# Substitutions in a nanobody designed against a KilA-N domain protein

The target was a bacterial KilA-N DNA-binding domain-containing protein.

Target sequence: MNNIVKFEEVEKKIINLRKQKVIIDSDVAKLYGVETRDVNKAVKNNLDKFPVGYIYELTAGELDNLRGEFSTTKFSKTRALPKAFTEKGLYMLATIIKSKRAT

Starting nanobody, numbered sequentially along the chain: DVQLQESGGGLVQAGGSLRLSCAASGSVTFDLLAGWWRQAPGKEREFVARITALIFIKLADSVKGRFTISIDSAENTLALQMNRLKPEDTAVYYCFADDLGDYWGQGTQVTVSS

Folding the sequences together gives this model.
Amino acid sequence: MNNIVKFEEVEKKIINLRKQKVIIDSDVAKLYGVETRDVNKAVKNNLDKFPVGYIYELTAGELDNLRGEFSTTKFSKTRALPKAFTEKGLYMLATIIKSKRAT
Amino acid sequence: DVQLQESGGGLVQAGGSLRLSCAASGSVTFDLLAGWWRQAPGKEREFVARITALIFIKLADSVKGRFTISIDSAENTLALQMNRLKPEDTAVYYCFADDLGDYWGQGTQVTVSS
Repeated sequence: MNNIVKFEEVEKKIINLRKQKVIIDSDVAKLYGVETRDVNKAVKNNLDKFPVGYIYELTAGELDNLRGEFSTTKFSKTRALPKAFTEKGLYMLATIIKSKRAT
Repeated sequence: DVQLQESGGGLVQAGGSLRLSCAASGSVTFDLLAGWWRQAPGKEREFVARITALIFIKLADSVKGRFTISIDSAENTLALQMNRLKPEDTAVYYCFADDLGDYWGQGTQVTVSS
């Protein structure tokens, strides 16, 4: 069990999007030690639990701003636009994952 | 039964520091929502700090820059480091965890003297 909360590493992954603090799906996956597709599958299978304001899908322009920050093509252009989780969205995701394991 | 147990409270002079700890027992963990609330005499319980999903940290405006919240998953403990304490921080501090249900500690007294 990875039991370390690495504040510096986590802080670097929190971004501001539309004046809100969010974390993108691939970074959530890295911090949780799972695949991005597993994160997105959990959302897809439980859409009714993510009201407006829980998850944002990045626009192409927002993604380009992130790419400009890295000055590389680290984000694949063939993938769907990333999803970003607010605090409430991430809380709901974590609850879903934990409830599934308890079952 | 007591599922969350606070420790580390006490009497401290203004400007001093205290570290509160909250040990979780049984199957309760801090990996969904965990935090600290406080209640001064004659006042309602108020939010101090929380960690959401081990990622998002939020602090009340009144404690930003002075308090730090952290989780030690190996020891299953939640901590609140309180620096530059003020008399206004005097309260009973309660540990809280949401782990598919709400859990509250019994509280620990923090008294800050001038």

All structures and outcomes described here were computed, and none was measured experimentally.

## A53→V

The A53→V variant was predicted to bind more weakly than the starting design, which served as the baseline. In CDR2, A53 had rested against target L90 and made a backbone hydrogen bond to target Y32. Valine kept L90 and reached target Y91, but the hydrogen bond disappeared, and binder I55 and F56 lost some hydrophobic contacts. The branched side chain probably displaced a closely fitted loop.

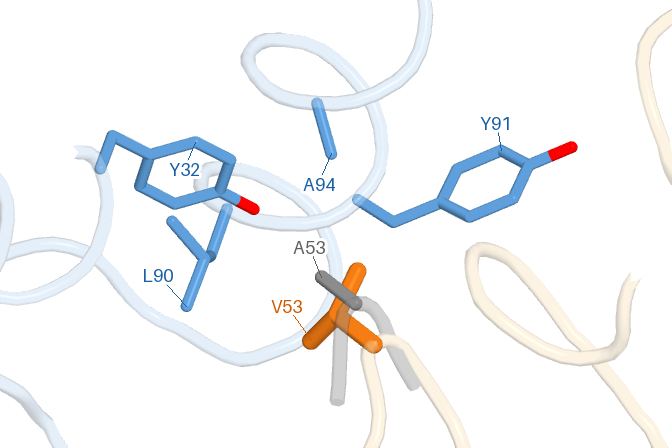
A53→V near target Y32, L90, Y91 and A94, with the old side chain gray, the new one orange and target residues blue. Each close-up shows one of several predicted models, with close polar atoms joined by dashes; the description keeps to bonds found in a majority of the models.

## L32→F + L33→P + A53→M

Adding L32→F + L33→P + A53→M was expected to make binding much weaker. In the baseline's CDR1, L32 lay against target A94, T95 and K98, and L33 against target Y91. The variant could not be placed reliably on the target. Crowding at binder positions 32 and 53 and a proline-constrained backbone were all plausible causes.

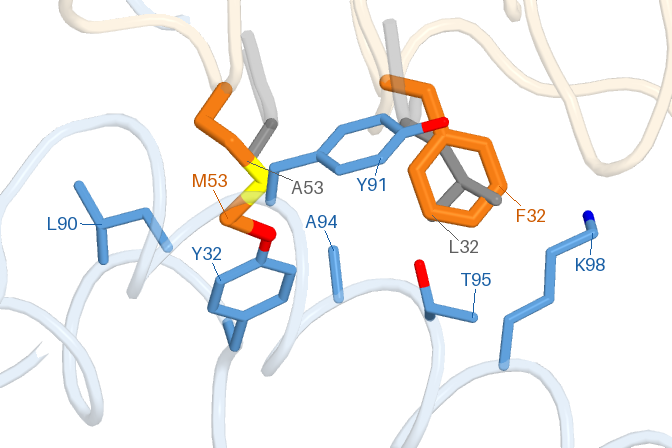
L32→F and A53→M with target Y32, L90, Y91, A94, T95 and K98.

## L32→S + L54→V + L100→V

Modelled binding fell sharply after L32→S + L54→V + L100→V, and no dependable complex emerged. Binder L54 in CDR2 had only grazed target V5, and L100 in CDR3 was similarly peripheral. Removing the nonpolar bulk of binder L32 from the target helix was the likeliest cause, although it was not tested alone.

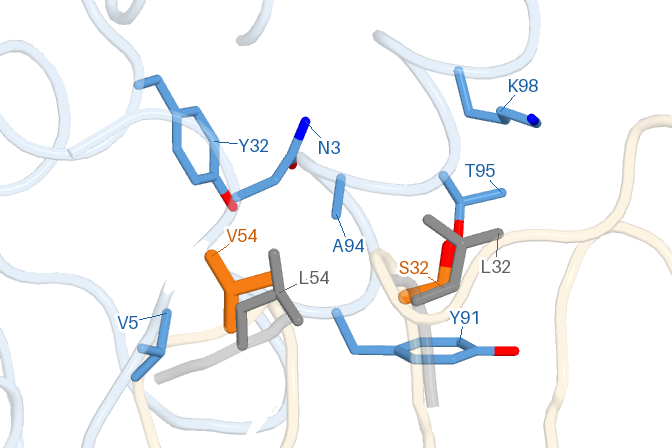
L32→S and L54→V with target N3, V5, Y32, Y91, A94, T95 and K98.

## R50→T + L54→V + I57→K

With R50→T + L54→V + I57→K in place, predicted engagement was far poorer than in the baseline. In CDR2, R50 had formed a salt bridge with target E87, whereas threonine made no lasting contact. Binder V54 met target F7, and K57 kept the isoleucine's contact with F7 while pairing with target E11. Binder A53 lost its hydrogen bond. The new salt bridge apparently did not offset the losses.

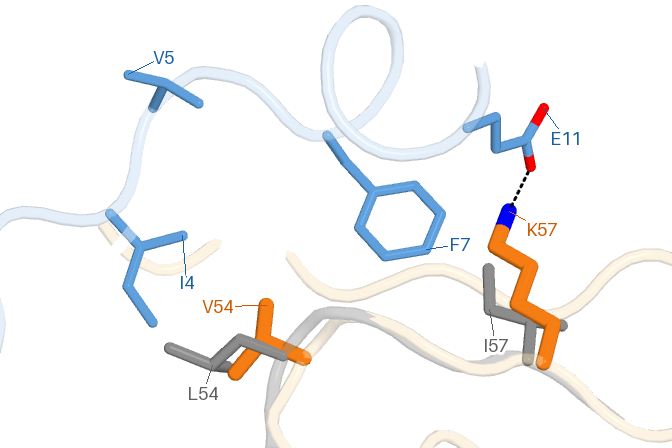
L54→V and I57→K with target I4, V5, F7 and E11.

## L32→F

With L32→F alone, the binder's predicted hold loosened greatly. Leucine's fit against target A94, T95 and K98 gave way to an uncertain placement of the whole binder. A rigid ring was probably too bulky for this helical surface, and this substitution could by itself have accounted for the earlier result with L32→F + L33→P + A53→M.

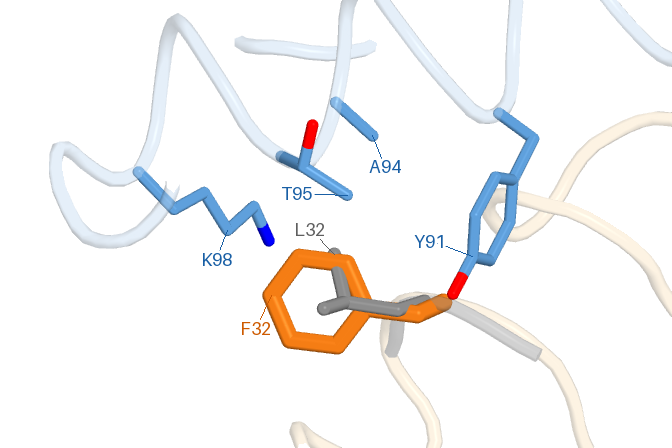
L32→F with target Y91, A94, T95 and K98.

## F56→Y

The model judged F56→Y detrimental. In CDR2, F56 occupied a largely hydrophobic site formed by target I14, K21, V22, I23, T86, E87 and L90. Tyrosine kept these contacts and added hydrogen bonds to the backbone of target K21, I23 and F85. The contacts therefore did not explain the decline, though stripping water from the hydroxyl may have cost more than the bonds returned.

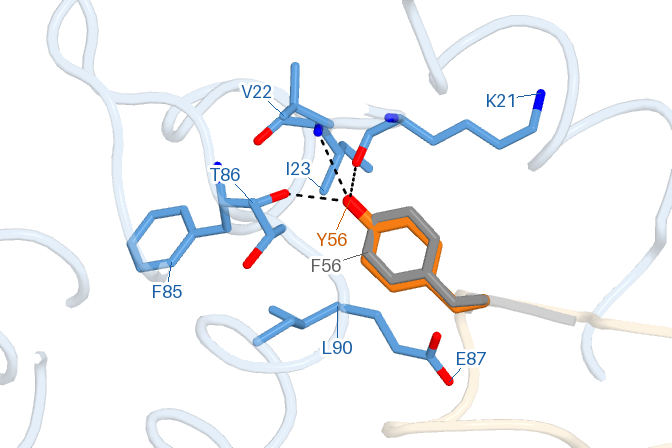
F56→Y with target K21, V22, I23, F85, T86, E87 and L90.

## A53→N

Introducing A53→N was predicted to weaken binding considerably, and the binder no longer had a well-defined position. Asparagine brought a larger, polar group to the spot where alanine's methyl had met target L90. Together with the valine result, this suggested a shortage of room there.

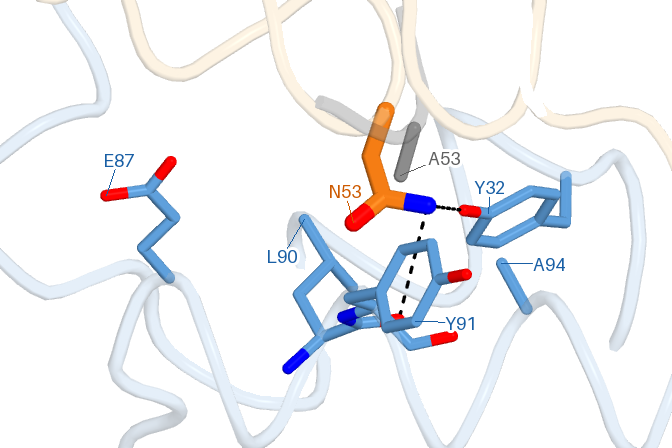
A53→N with target Y32, E87, L90, Y91 and A94.

## R50→F

Relative to the baseline, computed binding dropped steeply after R50→F. The uncharged ring could not replace arginine's salt bridge to target E87 and found no stable partner, while binder L33 lost touch with target Y91. Both replacements of R50 had removed the charge and accompanied a large decline, pointing to the salt bridge as an anchor.

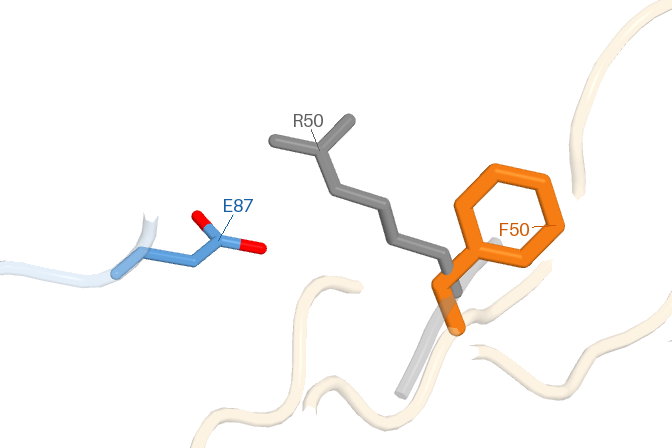
R50→F with target E87.

## L32→M

With L32→M in place, the target was predicted to be engaged less well than by the baseline. Methionine retained leucine's contacts with target A94, T95 and K98 and extended to Y91, so no lost contact accounted for the result. Its flexible chain may have fitted less snugly than branched leucine.

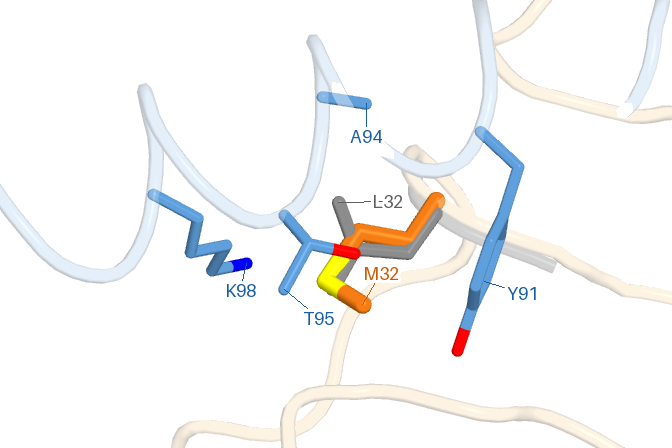
L32→M with target Y91, A94, T95 and K98.

## D98→P

With D98→P, the modelled hold on the target loosened. In CDR3, D98 had leaned on target Y91 and hydrogen-bonded to it. Proline, which has no polar side chain, made no persistent contact, and binder L33 also parted from Y91. A new contact between framework S70 and target F7 apparently did not compensate.

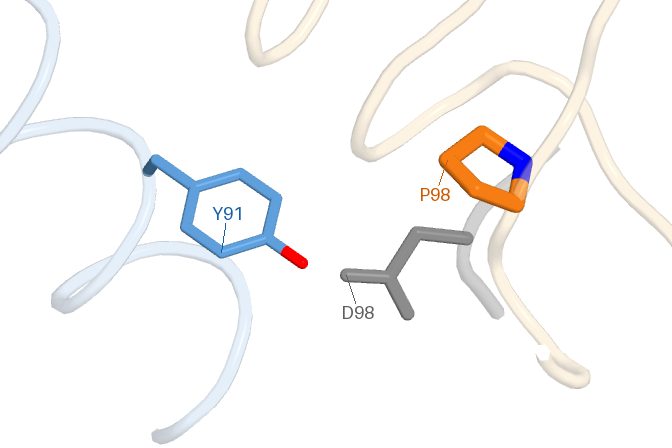
D98→P with target Y91.

## L32→D

The L32→D variant was predicted to be strongly detrimental and gave no trustworthy binding geometry. Although target K98 offered a nearby positive charge, leucine had also covered target A94 and T95. A short carboxylate was probably a poor substitute for that nonpolar cover.

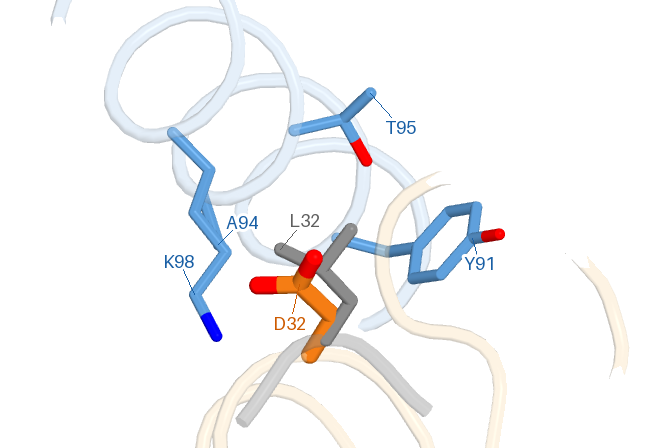
L32→D with target Y91, A94, T95 and K98.

## I57→F + D98→E + L100→G

Adding I57→F + D98→E + L100→G was expected to tighten binding, and this variant became the baseline. Binder I57 had touched only target F7, whereas phenylalanine spread across V5, K6, F7 and V10. Binder L54 and framework I71 settled against target V5, with I71 also forming a backbone-to-backbone hydrogen bond to it, while binder I55 left target V10.

Binder E98 preserved the hydrogen bond to target Y91, and G100 gave up leucine's marginal contacts. Broader coverage of the target's N-terminal segment was a plausible source of the gain, but no substitution was isolated.

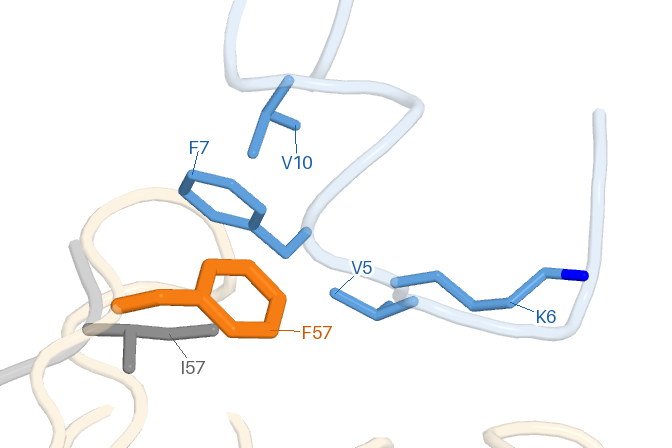
I57→F with target V5, K6, F7 and V10.

## L33→I

Per the model, binding rose after L33→I, and the substitution was carried into the baseline. Both isomers lay against target Y91, so the contacts offered no explanation. Isoleucine's branching nearer the backbone may have steadied CDR1 or matched the ring more closely.

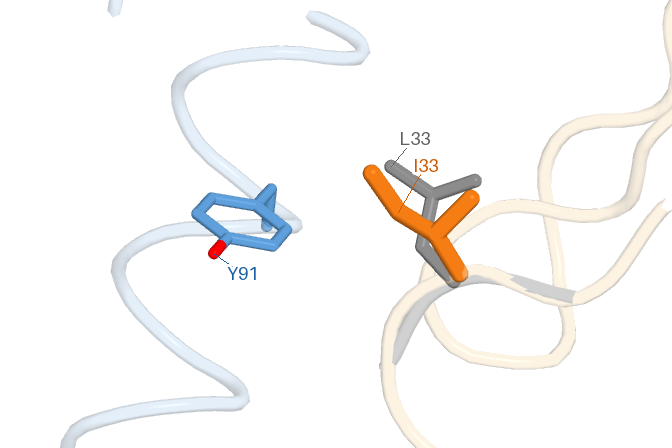
L33→I with target Y91.

## T52→K

With T52→K in place, predicted engagement was poorer than in the baseline. In CDR2, T52 had nestled against target E87 and Y91 and hydrogen-bonded to E87. Lysine kept both neighbours and formed a salt bridge with E87, while binder L54 and I55 gained contacts with target Y32 and I14, respectively. However, binder D31 lost its salt bridge to target K98, and binder E98 no longer pressed against Y91. The longer side chain may have shifted the binder at the expense of CDR1 and CDR3.

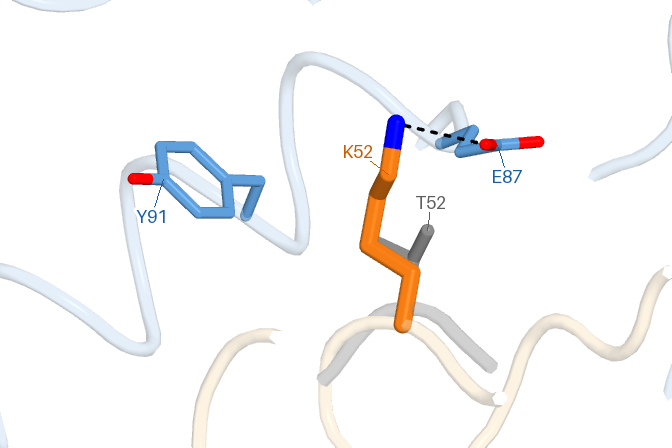
T52→K with target E87 and Y91.

## I33→L + L54→P + F57→I

With I33→L + L54→P + F57→I, the predicted hold loosened markedly. Binder L33 only brushed target Y91, P54 lost leucine's contact with target V5, and I57 reached only target F7. Framework I71 and D72 also detached from target V5 and I4. The pattern again linked the ring at binder position 57 to the N-terminal contacts, although proline or the reversion at position 33 could have contributed to the decline.

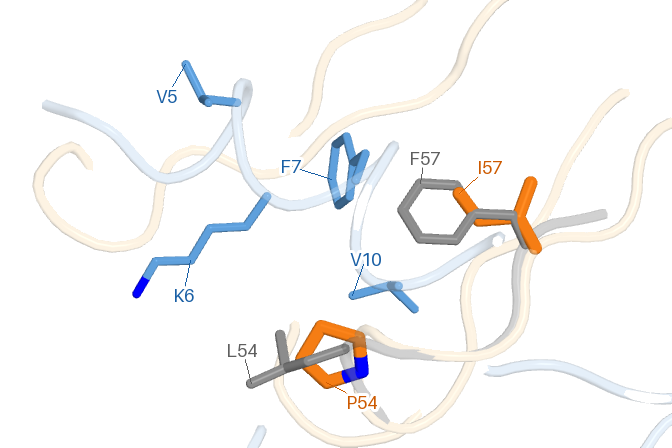
F57→I and L54→P with target V5, K6, F7 and V10.

## L32→S + A53→F + L54→F

The model rated L32→S + A53→F + L54→F as highly detrimental and could not settle on a complex. Serine removed the bulk that binder L32 now laid against target Y91, A94, T95 and K98, while rings replaced the side chains facing target L90 and V5. Earlier results implicated binder positions 32 and 53, leaving the effect of L54→F unknown.

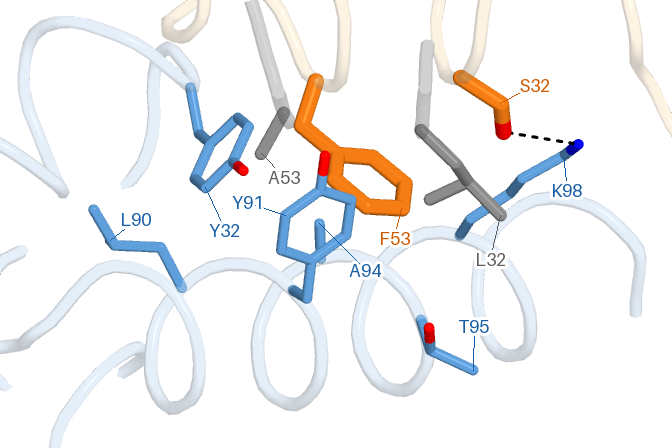
A53→F and L32→S with target Y32, L90, Y91, A94, T95 and K98.

## A53→W

Introducing A53→W was expected to make binding far weaker, and no credible arrangement on the target was found. Alanine had sat beside target L90 with its backbone close enough to bond to target Y32. Tryptophan's large indole probably prevented that approach, consistent with every other enlargement here.

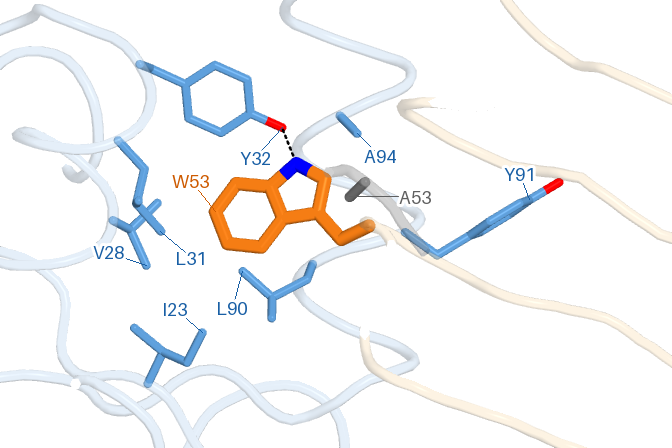
A53→W with target I23, V28, L31, Y32, L90, Y91 and A94.

## T29→N + D31→S + E98→M

Computed binding declined greatly after T29→N + D31→S + E98→M, and the binder's position became uncertain. In CDR1, T29 had hydrogen-bonded to target K98 and D31 had formed a salt bridge with it, while binder E98 had bonded to target Y91. The variant removed the carboxylates serving both sites, a likely liability, though the individual effects could not be separated.

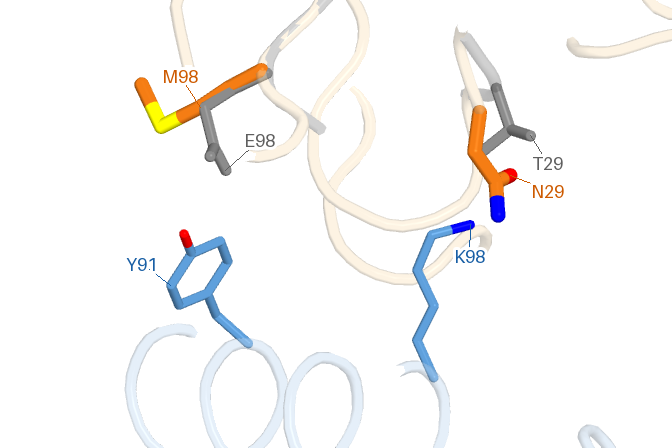
E98→M and T29→N with target Y91 and K98, the variant laid onto the earlier design's pose.

## Final design

The best design carried L33→I + I57→F + D98→E + L100→G. It had a confidently modelled interface and was predicted to bind far better than the starting nanobody.

Final sequence: DVQLQESGGGLVQAGGSLRLSCAASGSVTFDLIAGWWRQAPGKEREFVARITALIFFKLADSVKGRFTISIDSAENTLALQMNRLKPEDTAVYYCFAEDGGDYWGQGTQVTVSS

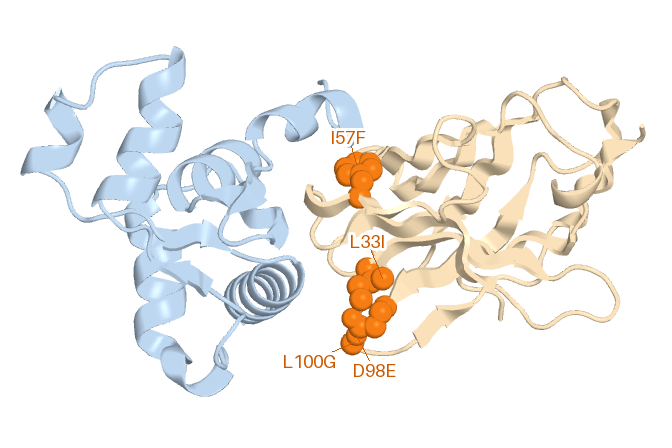
The final complex, with the target pale blue, the binder pale orange and side chains that differ from the start shown as orange spheres.

## What the predictions favored on this target

Along the target helix spanning E87 to K98, the predictions favored closely fitted nonpolar side chains flanked by polar partners. Binder position 32 preferred leucine to aromatic, flexible or charged replacements, and position 33 preferred isoleucine to leucine against target Y91. Position 53 favored alanine, with every larger residue faring worse.

Target E87 was best served by binder R50 and the compact T52. Target Y91 was matched by a hydrogen-bonding acidic residue at binder position 98. Target K98 was met by binder T29, D31 and D99, although their separate contributions were not tested.

The site around target I23 and L90 held binder I55 and F56, with phenylalanine preferred to tyrosine at 56. The best designs also covered target V5 to V10 with binder F57, supported by L54 and by backbone bonds from framework I71 and S73 to target V5 and N3. The evidence for F57 came only from combined substitutions.

The predictions argued against enlarging binder A53, replacing L32, removing the charge of R50 or placing proline at position 98. Added hydrogen bonds and salt bridges did not ensure better predicted binding, particularly when existing contacts were lost in exchange.